Nanobody mutations at the interface with an Opitutae CRM domain protein

Target, a CRM domain-containing protein from an Opitutae bacterium: MSYTLTGKDRGRLKSLAKTRPVDLKVGKKGITDNLLSEIRRLIENEPLLKLRLSPDKSLRLEQISELEGKLPVSLIAMVGKTASFLKLDP

Starting nanobody: QVQLVQSGGGLVQAGGSLRLSCAASVRISDNIWIGWYRQAPGKQRELVADIWGESLINYADSGKGRFTISRDNAKNTVYLQMNRLKPEDTAVYYCHAVDLSTTRDRAWGQGTQVTVSS

Folding the sequences together gives this model.
Amino acid sequence: MSYTLTGKDRGRLKSLAKTRPVDLKVGKKGITDNLLSEIRRLIENEPLLKLRLSPDKSLRLEQISELEGKLPVSLIAMVGKTASFLKLDP
Amino acid sequence: QVQLVQSGGGLVQAGGSLRLSCAASVRISDNIWIGWYRQAPGKQRELVADIWGESLINYADSGKGRFTISRDNAKNTVYLQMNRLKPEDTAVYYCHAVDLSTTRDRAWGQGTQVTVSS
């Protein structure tokens, strides 16, 4: 079960997403099985994930869609080339 | 470095209650996420409840309606109140703290055994 978020909570999450260091970078090979395994391990132990994605905006949006489709996460913020996600389930 | 010291736990009969405590060595700010995990023999560790700041609280289905997570900022302590305990709640319980803004400031508590007899 995911958190119940208000608009104020979303604002706090967006502010936190700006200050948090990038957890992982998506390389030129894109979203690989190894990357997904690393992400699954990270979100087992905390609710927030910040990724650096493609510098190309069109590909970056595709990567976000792919991540939400393959992982139990939801996009909460985009800052430049980064995207931050909240884990949907405990 | 964040250090977490757990207390509480023990043996209780089914239907009983226990309160677990997790005291932090640093102030629990709004950026600190704390989760309670448990691991039963032969099973993978699972998240049972978490609290982020004062108001962002989540429960796993296994304890929903029976478990309550809370915090006391004056004591830098997070609690897990477990009511109507069942034998399947038997496990070692761990608290975990993460500063979500820095990511490097994180710690696990030492673990406490909860045993629920029928």

The site comprised the target's N-terminal Tyr3 and Leu5, a helix bearing Asp9, Leu13 and Leu16, the loop residue Arg20, the stretch from Asn45 to Leu48, and Pro90 at the C-terminus. Both chains are numbered sequentially, without an antibody numbering scheme. All structures here were computed, so every effect on binding is a prediction and not a measurement. Mutations were made only in the binder, and each candidate was compared with its parent, the best design up to that point.

The first candidate was S55T+L56A+L100W. In the binder's CDR2, Ser55 grazed target Asp9, and Leu56 rested on Tyr3, Leu5 and Asp9. In CDR3, Leu100 lay against target Leu16, Pro47 and Leu48, with a backbone hydrogen bond to Arg20. Predicted binding was severely impaired, and no reliable pose emerged. Alanine may have given up hydrophobic contact and tryptophan may have been too bulky, but the effects could not be separated.

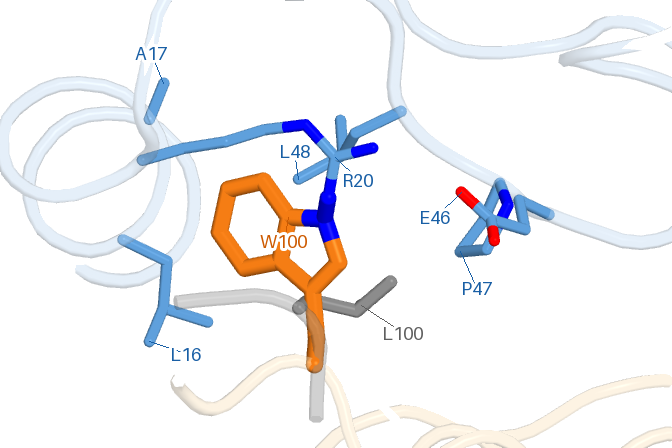
L100W beside target Leu16, Arg20, Pro47 and Leu48, with the old side chain gray, the new one orange and target residues blue. Each close-up shows one of several predicted models, with close polar atoms joined by dashes; the text counts only contacts that most of the models share.

L100G, on its own, removed the side chain that met target Leu16, Pro47 and Leu48. In silico, it lowered affinity sharply, and the binder could not be placed with confidence. Glycine probably left this hydrophobic patch uncovered and loosened the backbone that bonded to Arg20.

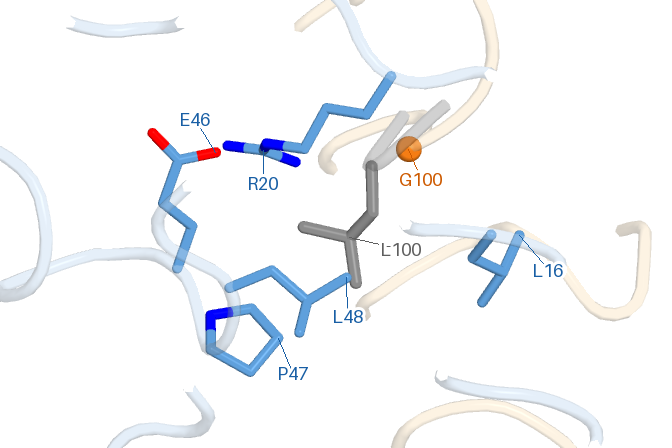
L100G with target Leu16, Arg20, Pro47 and Leu48.

I57V+N58L+L100N changed the same leucine along with two CDR2 residues: Ile57, at the edge of target Tyr3, and Asn58, against Tyr3 and Pro90. What followed for predicted binding was major impairment, with an uncertain pose. Asparagine is close to leucine in size but polar, and so plausibly a poor match for the patch, although the CDR2 mutations may have contributed.

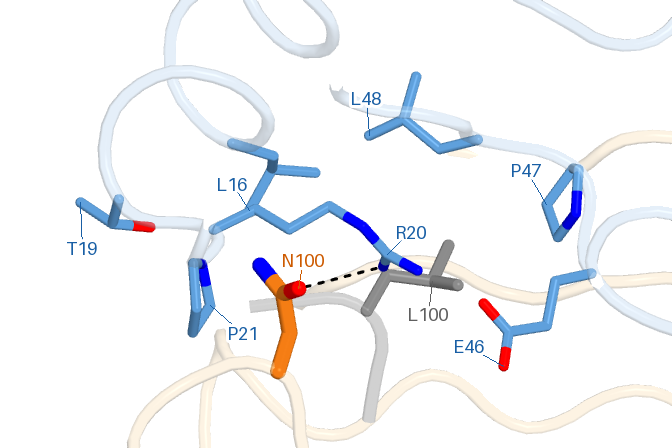
L100N with target Leu16, Arg20, Pro47 and Leu48.

R106Y replaced a CDR3 arginine that formed a salt bridge with target Glu46. With it, the binder was expected to bind less tightly. No dependable pose was found, but tyrosine has no positive charge to pair with glutamate, which was the likely cost.

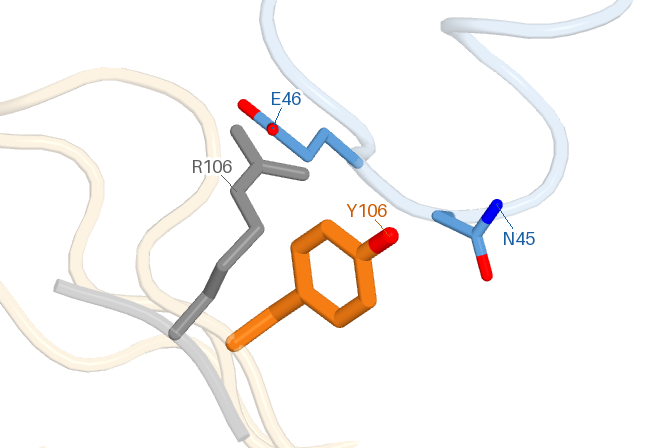
R106Y with target Asn45 and Glu46.

D50L+I57L+N58Y altered the part of CDR2 facing target Tyr3. Asp50 hydrogen-bonded to that tyrosine, Ile57 brushed it, and Asn58 lay against it and Pro90. Modelled binding was improved, and this candidate became the parent. Tyr58 reached target Met1 as well as Tyr3 and Pro90, Leu50 lightly touched the latter two, and Leu57 made no lasting contact.

Nearby, binder Asn31 gained a hydrogen bond to target Arg12. Binder Trp33 gave up Asn45 and Glu46 and gained Tyr3, while framework Tyr37 traded its hydrogen bond to the target's Glu44 backbone for one to Asn45. An aromatic ring and a nonpolar neighbour may have suited the surface where the target's termini meet, though the gain could not be assigned to any one mutation.

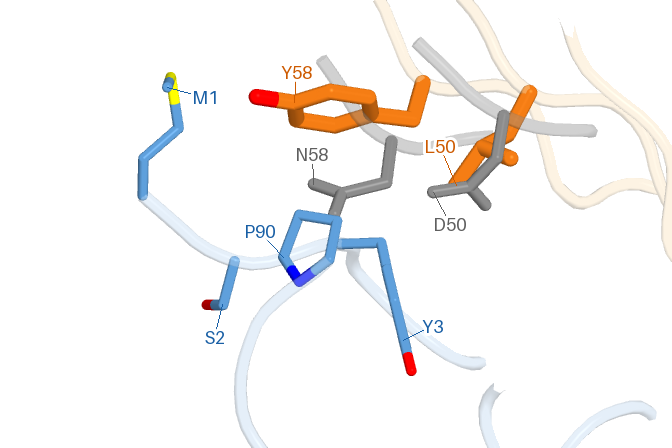
N58Y and D50L with target Met1, Ser2, Tyr3 and Pro90.

L100F put an aromatic ring in place of the leucine on target Leu16, Pro47 and Leu48. In silico, affinity fell steeply, and the complex had no trustworthy arrangement. Since phenylalanine is also hydrophobic, the patch seemed to select for size and shape too, favouring a branched side chain over a larger, flat one.

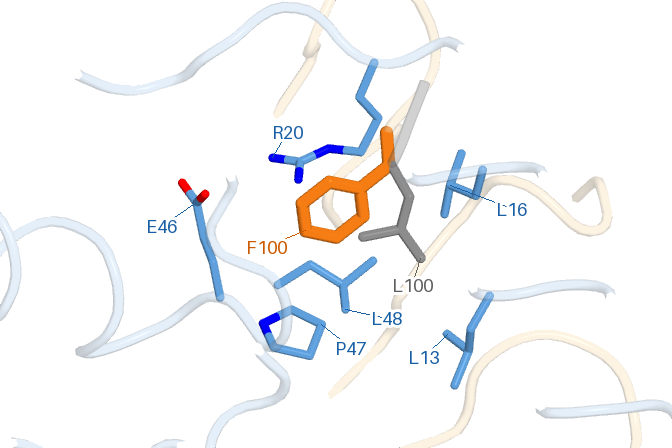
L100F with target Leu13, Leu16, Pro47 and Leu48.

R106S shortened the arginine, which in this parent lay against target Glu46 and formed a salt bridge with it, but also sat near the like-charged Arg20. The predicted result was weaker binding. Ser106 only skimmed Glu46, while binder Tyr58 picked up target Ser2. Together with the tyrosine substitution, this suggested that the salt bridge was worth more than any relief from repulsion.

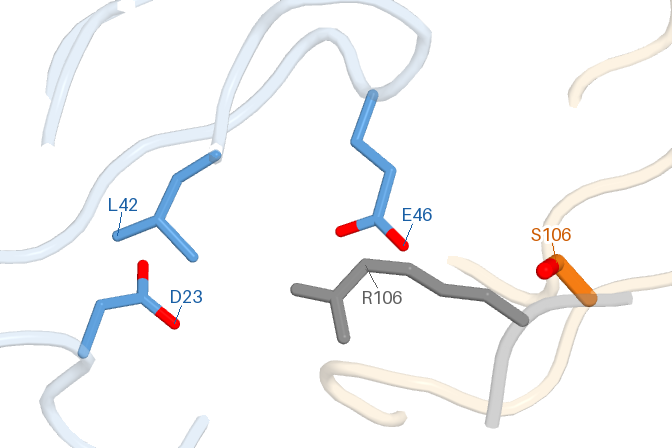
R106S with target Asp23, Leu42 and Glu46.

T103G removed a CDR3 side chain that, in this parent, pressed against target Pro21 and Asp23. The binder was expected to bind more tightly, and the mutation was carried forward. Gly103 made only glancing contact with Arg20 and Asp23, and binder Arg106 lost its packing against Glu46 but kept the salt bridge. The contacts did not explain the gain; glycine may have eased crowding or allowed a more comfortable loop conformation.

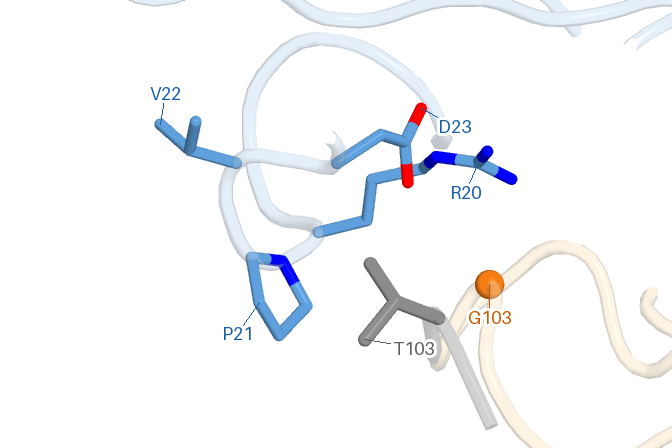
T103G with target Arg20, Pro21, Val22 and Asp23.

L50N put a polar residue in place of the leucine that lightly touched target Tyr3 and Pro90. Predicted binding was impaired. Asn50 hydrogen-bonded to Tyr3, as the original aspartate had, and binder Arg106 again came near target Arg20. The hydrogen bond apparently did not repay the cost of shielding a polar group from water in nonpolar surroundings.

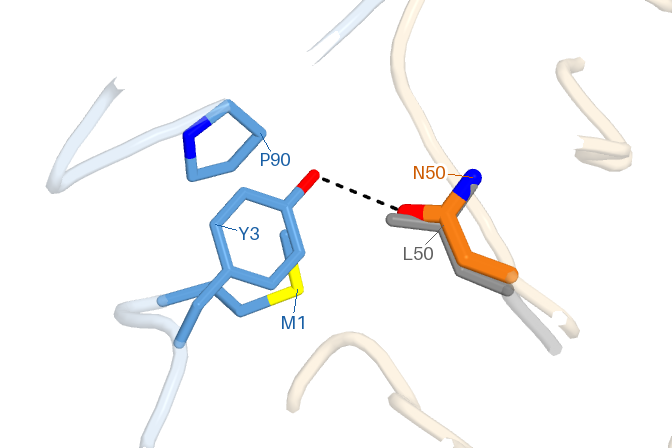
L50N with target Met1, Tyr3 and Pro90.

V98A trimmed a CDR3 valine that rested against target Glu46. In silico, it raised affinity, and the candidate became the parent. Ala98 still lay against Glu46, so the contacts offered no clear explanation. A smaller side chain may have left more room for the glutamate.

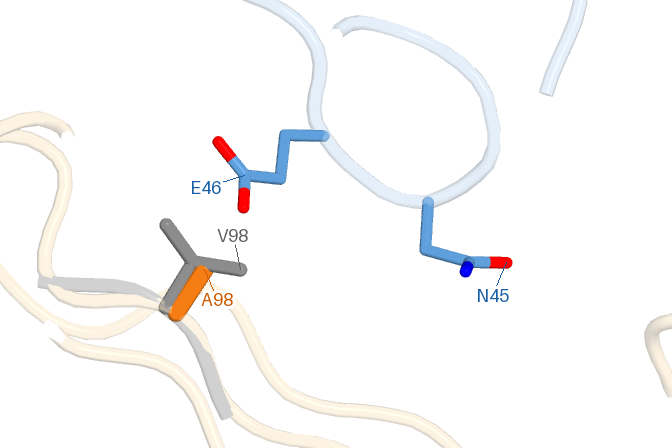
V98A with target Asn45 and Glu46.

L100P changed the leucine that covered target Leu16, Pro47 and Leu48 and bonded through its backbone to Arg20. What followed for computed binding was a large loss, with no credible pose. Proline is shorter, constrains the backbone and lacks an amide hydrogen, so it could have disturbed both the packing and the hydrogen bond.

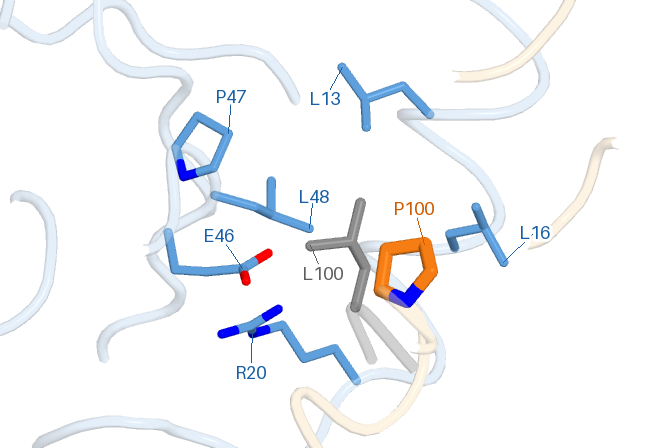
L100P with target Leu16, Arg20, Pro47 and Leu48.

G103D added an acidic side chain where glycine had skirted target Arg20 and Asp23. With it, the binder was expected to bind far less tightly, and its position was unresolved. Although Arg20 offered an opposite charge, target Asp23 and Glu46 may have repelled the aspartate. Glycine's advantage over threonine also suggested little room for a side chain here.

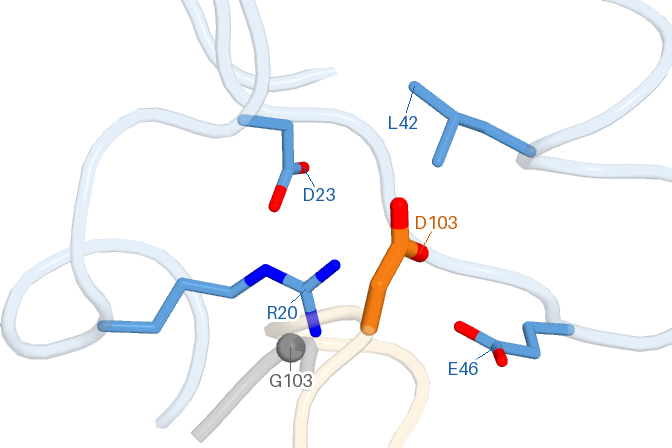
G103D, laid onto the parent's pose, with target Arg20, Asp23, Leu42 and Glu46.

S101I enlarged a CDR3 serine that made slight contact with target Leu16, Arg20 and Pro21. Modelled binding was weakened. Ile101 did settle against Leu16, so the added hydrophobic contact was not enough. Its branched side chain may have strained the loop next to binder Leu100.

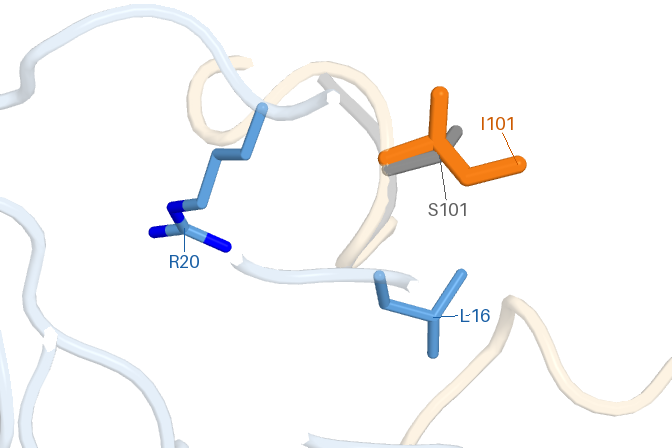
S101I with target Leu16 and Arg20.

W52Y+L56N+S101Q changed both CDR2 and CDR3. In this parent, Trp52 lay along the target helix at Asp9, Arg12 and Leu13, Leu56 covered Tyr3 and Leu5, and Ser101 brushed Leu16, Arg20 and Pro21. In silico, affinity dropped sharply, and no convincing pose remained. A smaller ring at 52 and a polar residue at 56 probably reduced hydrophobic coverage, but no mutation in this set was tested alone.

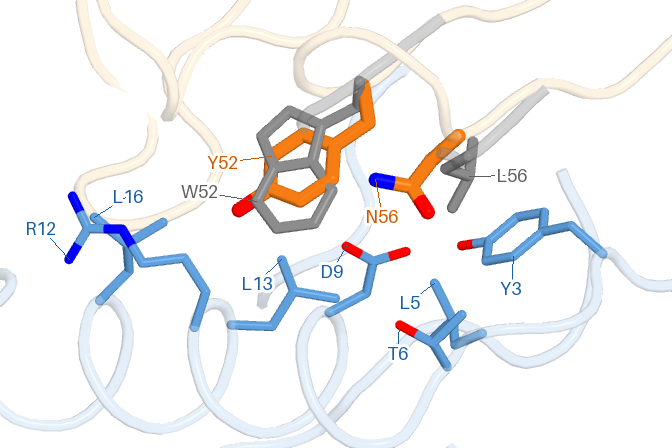
W52Y and L56N, laid onto the parent's pose, with target Tyr3, Leu5, Asp9, Arg12 and Leu13.

L50I substituted an isomer for the leucine, which by then only grazed target Pro90. There was essentially no net effect on predicted binding, and the parent was kept. Ile50 lightly touched Tyr3 and Pro90. Set beside the asparagine result, this suggested that nonpolar character mattered more here than exact shape.

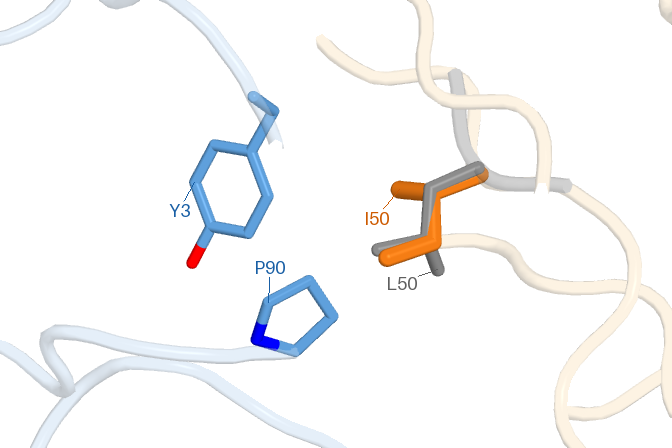
L50I with target Tyr3 and Pro90.

W33N replaced the CDR1 tryptophan that spanned target Tyr3 and Pro47. With it, the binder was expected to bind much less tightly, and no pose could be trusted. A short polar side chain presumably could not bridge these two parts of the site as the broad indole ring had.

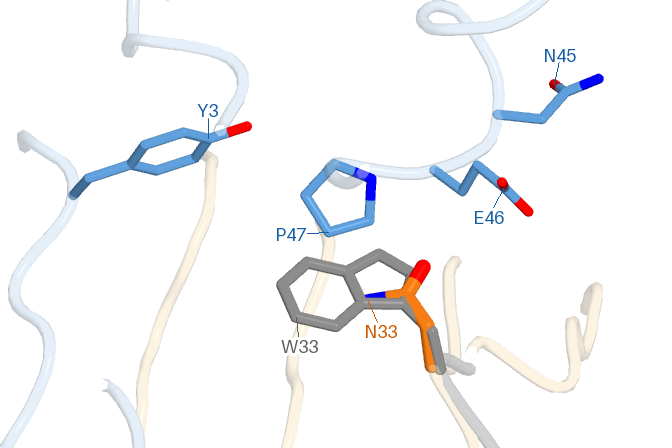
W33N with target Tyr3, Asn45, Glu46 and Pro47.

The best design carried D50L+I57L+N58Y+V98A+T103G. It had a confidently modelled interface and was predicted to bind far better than the starting nanobody.

Final sequence: QVQLVQSGGGLVQAGGSLRLSCAASVRISDNIWIGWYRQAPGKQRELVALIWGESLLYYADSGKGRFTISRDNAKNTVYLQMNRLKPEDTAVYYCHAADLSTGRDRAWGQGTQVTVSS

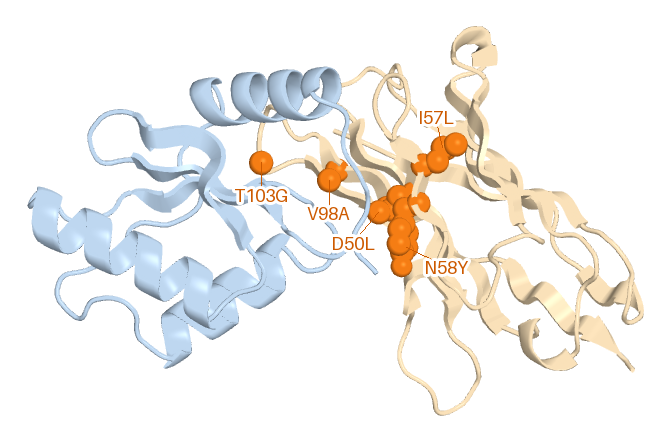
The final complex, with the target pale blue, the binder pale orange and side chains that differ from the start as orange spheres.

Overall, the predictions favoured a hydrophobic centre with matched charges at the rim. Binder Leu100 on target Leu16, Pro47 and Leu48 tolerated none of the replacements tried, and Trp33 across Tyr3 and Pro47 could not give way to a small polar residue. Around the target's termini, the models preferred leucine or isoleucine at binder position 50, alongside Tyr58. That tyrosine, Trp52 on the helix and Leu56 on Tyr3 and Leu5 all looked worth keeping, though each was tested only in combination. At the rim, the predictions favoured a positive charge at 106 opposite target Glu46. Binder Asp30 and Glu54 also formed salt bridges in the final model, with target Arg12 and Lys8 respectively, but were never varied.

Elsewhere in CDR3, small residues were favoured: alanine at 98, serine at 101 and glycine at 103. The predictions argued against aromatic, glycine or proline substitutions at 100, added bulk at 101, an acid at 103, a neutral residue at 106, and a polar residue at 50, even one that made a hydrogen bond.